User: A tyrosine on a loop stands out in this largely hydrophobic site on a CheW-like domain-containing protein from Desulfuromonas sp. How does my 84-residue minibinder meet it?

Target: MTAKVALLNFGGRDYSLPVDGIRHILQEPELFPLAGLCKGLAGVFLFSGEIVPMVSGDILADGETGGCGKNSYTIVYQSDYGSIGLPIEAAVRIVESQDGSFREATAEDESAVVSHFFQYREHNYPVLDIEKLLTLLSI

Starting binder: MILFLFRILKKLQKAAKYYAEEFVDDSDDDDEEEILKELIKLFSKIFDDGSYKSIDEDHYAGYDPEKNELYFKVKGKTFYIYLN

Predicted complex (target, then binder):
């Protein structure tokens, strides 16, 4: 299977994300709050008999995420520790990785959760590193 | 710290499964899910106001700071989540 890349909006910013880690995409799953348990946690939801933590959409943002007019979706994404939920604000766009190119971040554009970029049709999408994102969910 | 979150979630799942299998005749995934929702709500109240919570003598939850562990009781069975 040719590797595919999802282009999506998380926390009001565009990212790219490997499709291989996507288990499912849900529309507005029922979210149960666990206030105070973990910073950056919006709550938990149930998927296929699992409790899945949903990352807060503002974990990386300054508080002005810019809404889109579409219904919210949640990506169920696998990680070394278990599945997580990523709330996204727009429809996911799937592209072939061979139609773009990857580069490593430079010292000027590296961040806590971005170490690579995916260049696609004259746009430069940071690659969201899920394992680094999870380090922001601290108790 | 991230192992901590997933450990809590896995213990909640285990407790709900145990309860459904032991105390609900012909239990299925829907029964397990309902029990899990109730446990999540109970557990959330501990974190929300930091206090011991009880629905009745058969259902309660709390935090033991000396052992650094969370606990909850569902239908006479007590489940522990060790936070270290």
């Amino acid at each position: 299977m040719t590797a595919k890349v999802a282009l999506l909006n998380f926390g009001g910013r565009d990212y790219s994300l490997p499709v291989d880690g996507i288990r499912h995409i849900l529309q507005e799953p029922e979210l149960f709050p666990l206030a105070g348990l973990c910073k950056g946690l919006a709550g938990v939801f149930l998927f296929s008999g699992e409790i899945v933590p949903m990352v807060s959409g503002d974990i990386l943002a300054d508080g002005e995420t810019g809404g889109c007019g579409k219904n919210s979706y949640t990506i169920v994404y696998q990680s070394d520790y278990g599945s997580i939920g990523l709330p996204i604000e727009a429809a996911v766009r799937i592209v072939e990785s061979q139609d773009g190119s990857f580069r490593e971040a430079t010292a000027e554009d590296e961040s806590a959760v971005v170490s690579h970029f995916f260049q696609y049709r004259e746009h430069n999408y940071p690659v969201l590193d899920i394992e680094k994102l999870l380090t922001l969910l601290s108790i | 710290m991230i192992l901590f979150l997933f450990r809590i979630l896995k213990k909640l799942q285990k407790a709900a499964k145990y309860y459904a299998e032991e105390f609900v005749d012909d239990s299925d995934d829907d029964d397990e899910e309902e029990i899990l929702k109730e446990l999540i709500k109970l557990f959330s109240k501990i974190f929300d106001d930091g206090s011991y919570k009880s629905i009745d003598e058969d259902h309660y939850a709390g935090y033991d700071p000396e052992k650094n562990e969370l606990y909850f009781k569902v239908k006479g069975k007590t489940f522990y989540i060790y936070l270290n």

Expert: Every structure and binding outcome here is computed, not measured. The binder's first helix sets I2, L3 and F6 against that tyrosine, target Y81, and L9, L12 and Q13 against target I51. Its second helix covers target F32, L34 and L46.

User: What does I2E+L3I+I8L+K41F do?

Expert: It is predicted to be harmless, and the start remains the incumbent, the best design so far. Binder E2 trades packing on target L134 and L137 for a hydrogen bond to Y81, which binder I3 still touches. Binder L8 and F6 gain packing on target L37 and L134 respectively, perhaps compensating, while F41 finds no lasting partner.

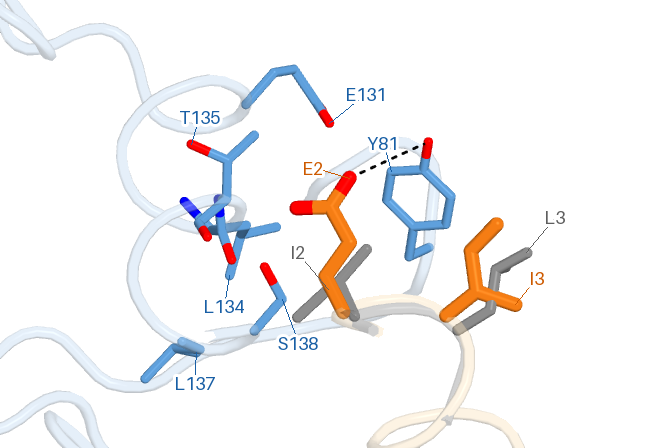
I2E+L3I near target Y81, L134 and L137, with old side chains gray, new ones orange and target residues blue. Here and below, any dashes link polar atoms that lie close in one sampled model; the description keeps to bonds found in a majority of the models.

User: And L9K, in the first helix?

Expert: The design is predicted to bind worse. Binder L9 rests on target I51 and P53, whereas the lysine version cannot be placed reliably. Burying a charge against that nonpolar surface is probably costly.

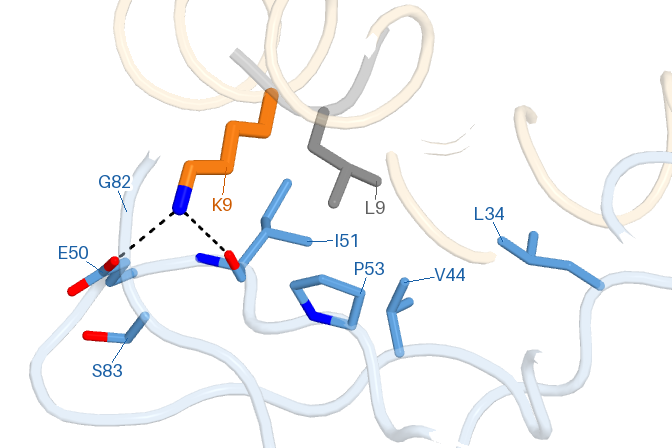
L9K near target V44, I51 and P53.

User: What about K37R, in the second helix?

Expert: It is superior by the score and becomes the incumbent. Both side chains form a salt bridge with target E30 and touch L46, though arginine gives up target F32. Its broader charged group may suit the glutamate, but the contacts show no clear cause.

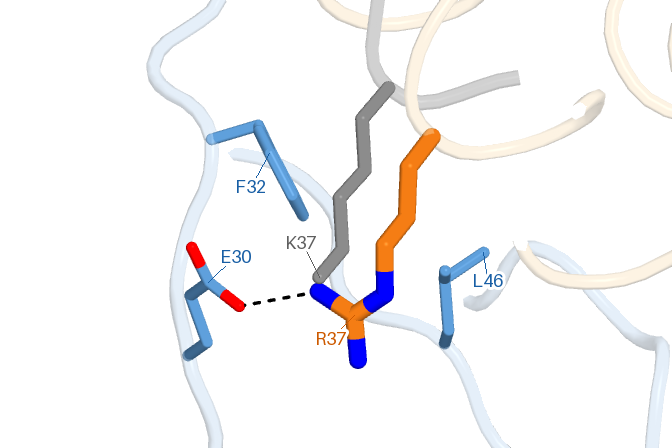
K37R beside target E30, F32 and L46.

User: How does Q13K fare?

Expert: Predicted binding is about the same, so Q13 stays. The glutamine touches target E50 and I51 and hydrogen-bonds to the I51 backbone. Lysine bonds to the backbone of target G49 instead, which may offset losses elsewhere, including binder K10's bond to target Y81.

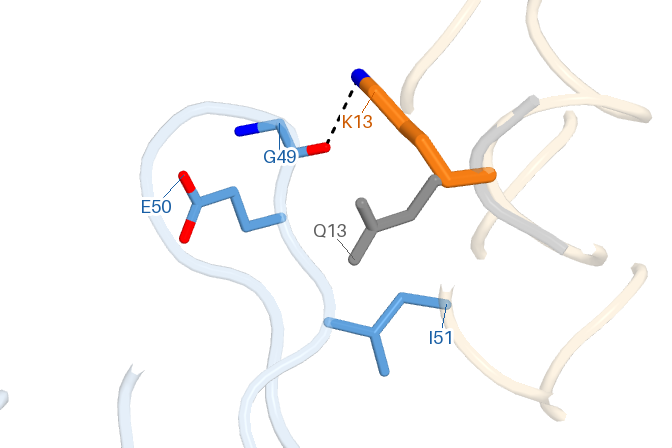
Q13K beside target G49, E50 and I51.

User: And S44P, in the second helix?

Expert: The modelled interaction holds level, and the edit is not kept. Proline cannot donate serine's hydrogen bond to the backbone of target P33, but it leans on target L34, apparently an even exchange.

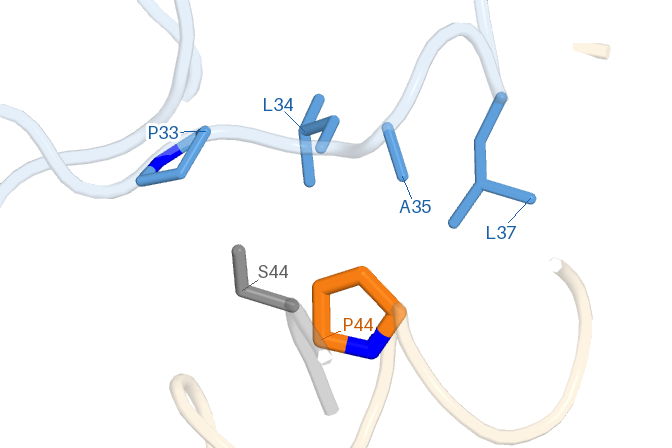
S44P near target P33 and L34.

User: What happens with Q13F?

Expert: The modelled interaction gets weaker. Phenylalanine leaves target E50 and I51 to lie against G49. The losses elsewhere match those with lysine, so the difference may be that the ring offers no replacement hydrogen bond.

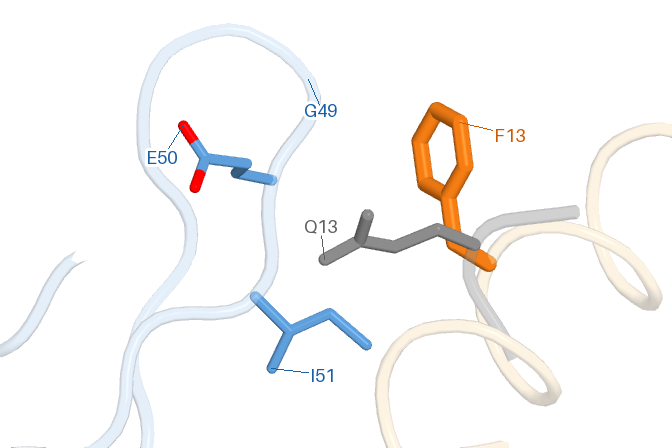
Q13F beside target G49, E50 and I51.

User: And I40A, in the second helix?

Expert: This design is predicted to bind better, so I40A joins K37R in the incumbent. Isoleucine touches target F32, L46 and I51, while alanine reaches only F32. However, binder L36 gains target E50 and binder S44 gains target F32, suggesting that a smaller side chain lets the helix settle closer.

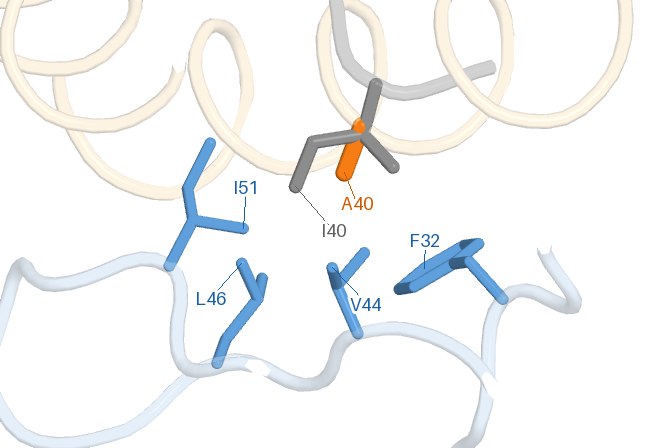
I40A among target F32, V44, L46 and I51.

User: What does I2M+L5G+K10N+F47Q do?

Expert: It is far less likely to bind, by the model. In the incumbent, binder I2, L5 and F47 cover nonpolar residues including target L137, L34 and L37, and binder K10 bonds to the backbone of target Y81. The variant has no dependable placement. Lost hydrophobic cover and a helix-loosening glycine are plausible causes, but no edit is isolated.

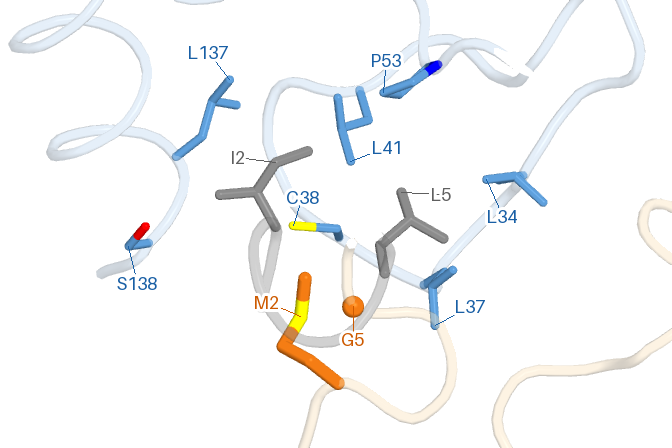
I2M+L5G laid onto the earlier pose, near target L34, L41, P53 and L137.

User: And I2V+K10Y+E33L+F43V?

Expert: That is far inferior by the score. The binder shifts, with V2 moving from target L41, P53, L137 and S138 to Y81 and L134. Binder Y10 loses the bond to target Y81, and V43 loses target L34. Binder L33 gains packing on target F32 and L46, evidently too little, though the blame cannot be divided.

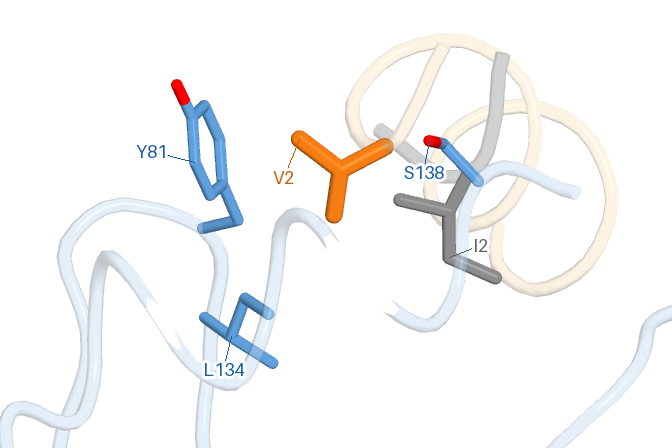
I2V near target Y81, L134 and S138, with the old binder laid onto the new pose.

User: How about S44I?

Expert: It is predicted to be harmful. Isoleucine keeps target F32 and adds L34 but loses the P33 backbone bond. Proline loses that bond harmlessly, so branched bulk may be the trouble here, especially as binder A40 comes away from target F32.

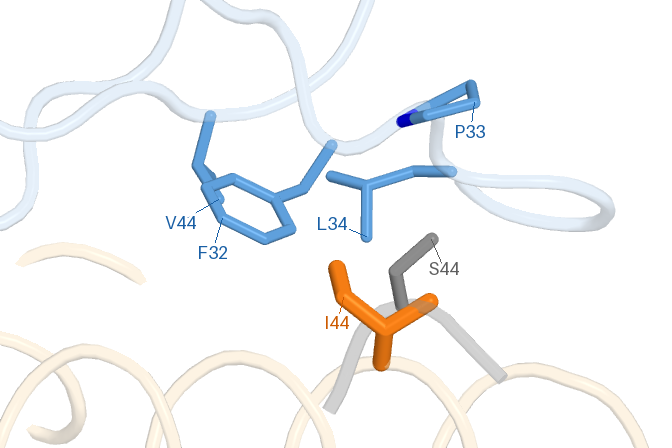
S44I near target F32, P33 and L34.

User: What about L9A+Q13E+K41E+F47V?

Expert: It is roughly equal by the score, and the incumbent stands. Binder A9 keeps target I51 but loses V44 and P53, which binder L5 picks up, possibly compensating. Binder E13 and E41 preserve their predecessors' contacts, and V47 touches target L34 as well as L37.

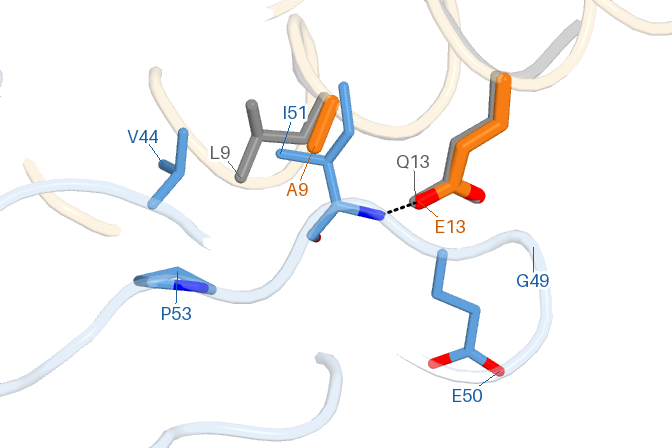
L9A+Q13E near target V44, E50, I51 and P53.

User: And F6W, in the first helix?

Expert: Predicted binding hardly changes, so F6 stays. Both rings lie against target P53 and the stretch from Y81 to I84. Tryptophan adds target L134 and a hydrogen bond to the S83 backbone, while binder I2 loses target S138. There seems to be room for a larger ring, but no reward.

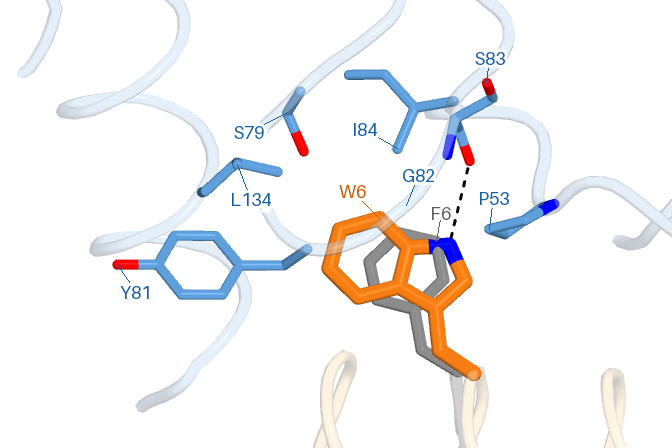
F6W among target P53, Y81, S83 and L134.

User: What does L12H do?

Expert: The design is predicted to bind far worse. Binder L12 covers target I51 from the first helix, and with histidine the model finds no convincing arrangement. A polar ring is probably a poor partner for that aliphatic side chain.

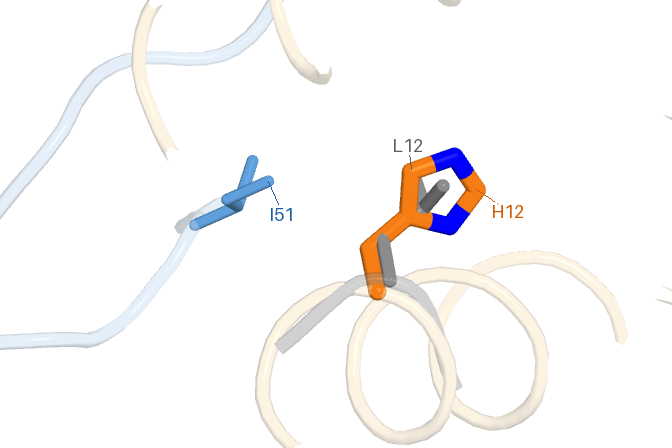
L12H beside target I51.

User: And F6L+L9V+E33F+F47L?

Expert: Together they weaken the modelled interaction. Binder L6 no longer reaches target S83 and I84, and V9 loses target V44 and P53. Binder F33 rests on target L46, while position 47 switches from target L37 to L34. Thinner packing along the first helix may be responsible, but the edits are not separated.

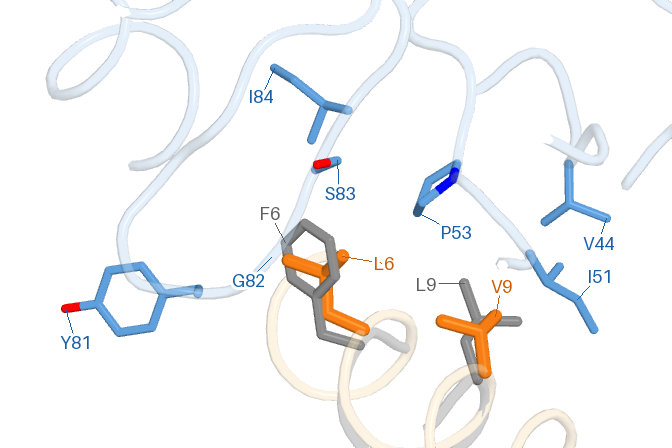
F6L+L9V near target V44, I51, P53 and I84.

User: How does F6M+Q13H+L36I+K41T fare?

Expert: It is less likely to bind, by the model. Binder M6 loses target S83, and H13 bonds to the backbone of target G49 instead of I51. Binder I36 drops target L46 and E50, and T41 only grazes target F32. Several small losses may add up.

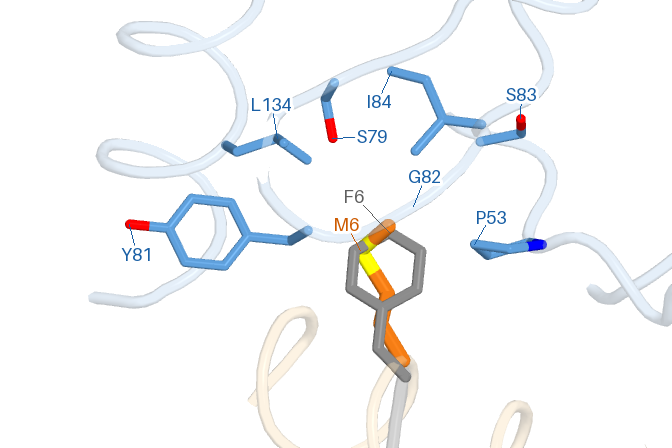
F6M among target P53, Y81, S83 and I84.

User: What about R37K?

Expert: The reversal is predicted to be harmless, though R37 stays. Lysine keeps the salt bridge to target E30 and the L46 contact, and adds F32. Arginine's earlier advantage may therefore depend on its surroundings, which now include binder A40.

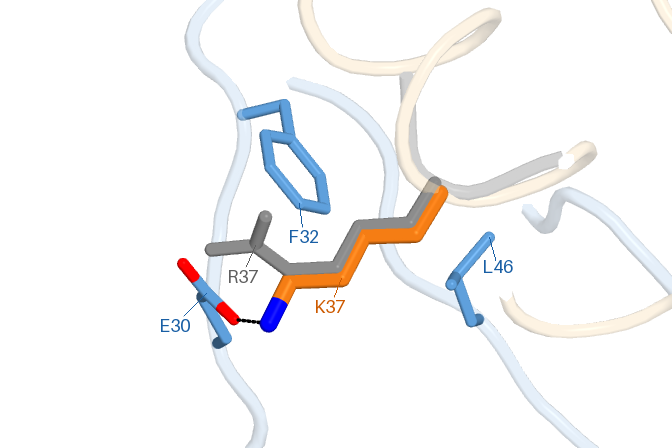
R37K beside target E30, F32 and L46.

User: And M1S+F47V+D48N+I81V?

Expert: This design is predicted to bind far better and becomes the incumbent. Binder D48 only brushes target A35, whereas N48 hydrogen-bonds to the backbones of target P33 and A35. An amide can donate such bonds, unlike a carboxylate. Binder V47 adds target L34, S1 moves from target C38 to S138, and binder V81, in a strand, has no stable target contact. The new bonds are an appealing explanation, but no design tests N48 alone.

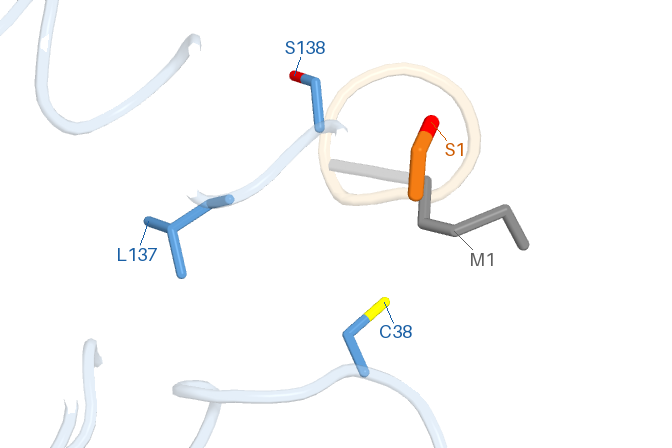
M1S near target C38, L137 and S138.

User: Which design is best overall, and what does this target want?

Expert: The best carries M1S+K37R+I40A+F47V+D48N+I81V. It is predicted to bind far better than the start, with a confidently modelled interface.

Its sequence: SILFLFRILKKLQKAAKYYAEEFVDDSDDDDEEEILRELAKLFSKIVNDGSYKSIDEDHYAGYDPEKNELYFKVKGKTFYVYLN

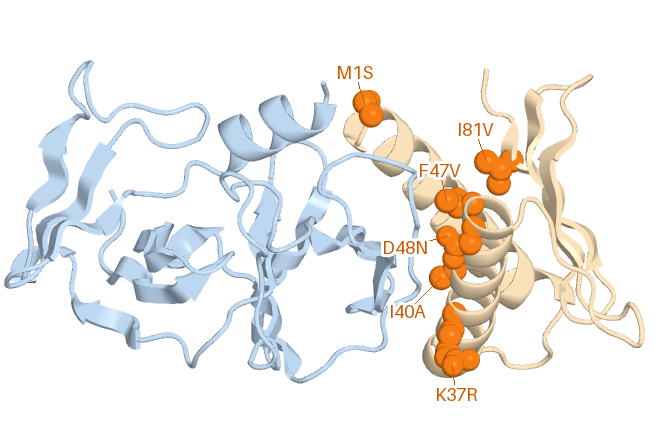
The final complex, with the target pale blue, the binder pale orange and side chains that differ from the start as orange spheres.

The predictions favor a hydrophobic face on the binder's first helix: I2 near target L134 and L137, an aromatic ring at position 6 against target P53 and Y81 to I84, and leucines at 9 and 12 over target I51. Binder position 13 suits a polar side chain that can bond to the target's backbone.

On the second helix, they favor L36 against target L46 and I51, a positive charge at 37 facing target E30, and a small residue at 40. Binder S44 and N48 bond to the target's P33 to A35 loop, with V47 packing alongside, although the case for V47 and N48 rests on combined edits.

They argue against lysine at binder position 9, histidine at 12, phenylalanine at 13, isoleucine at 44, and stripping several hydrophobic contacts at once.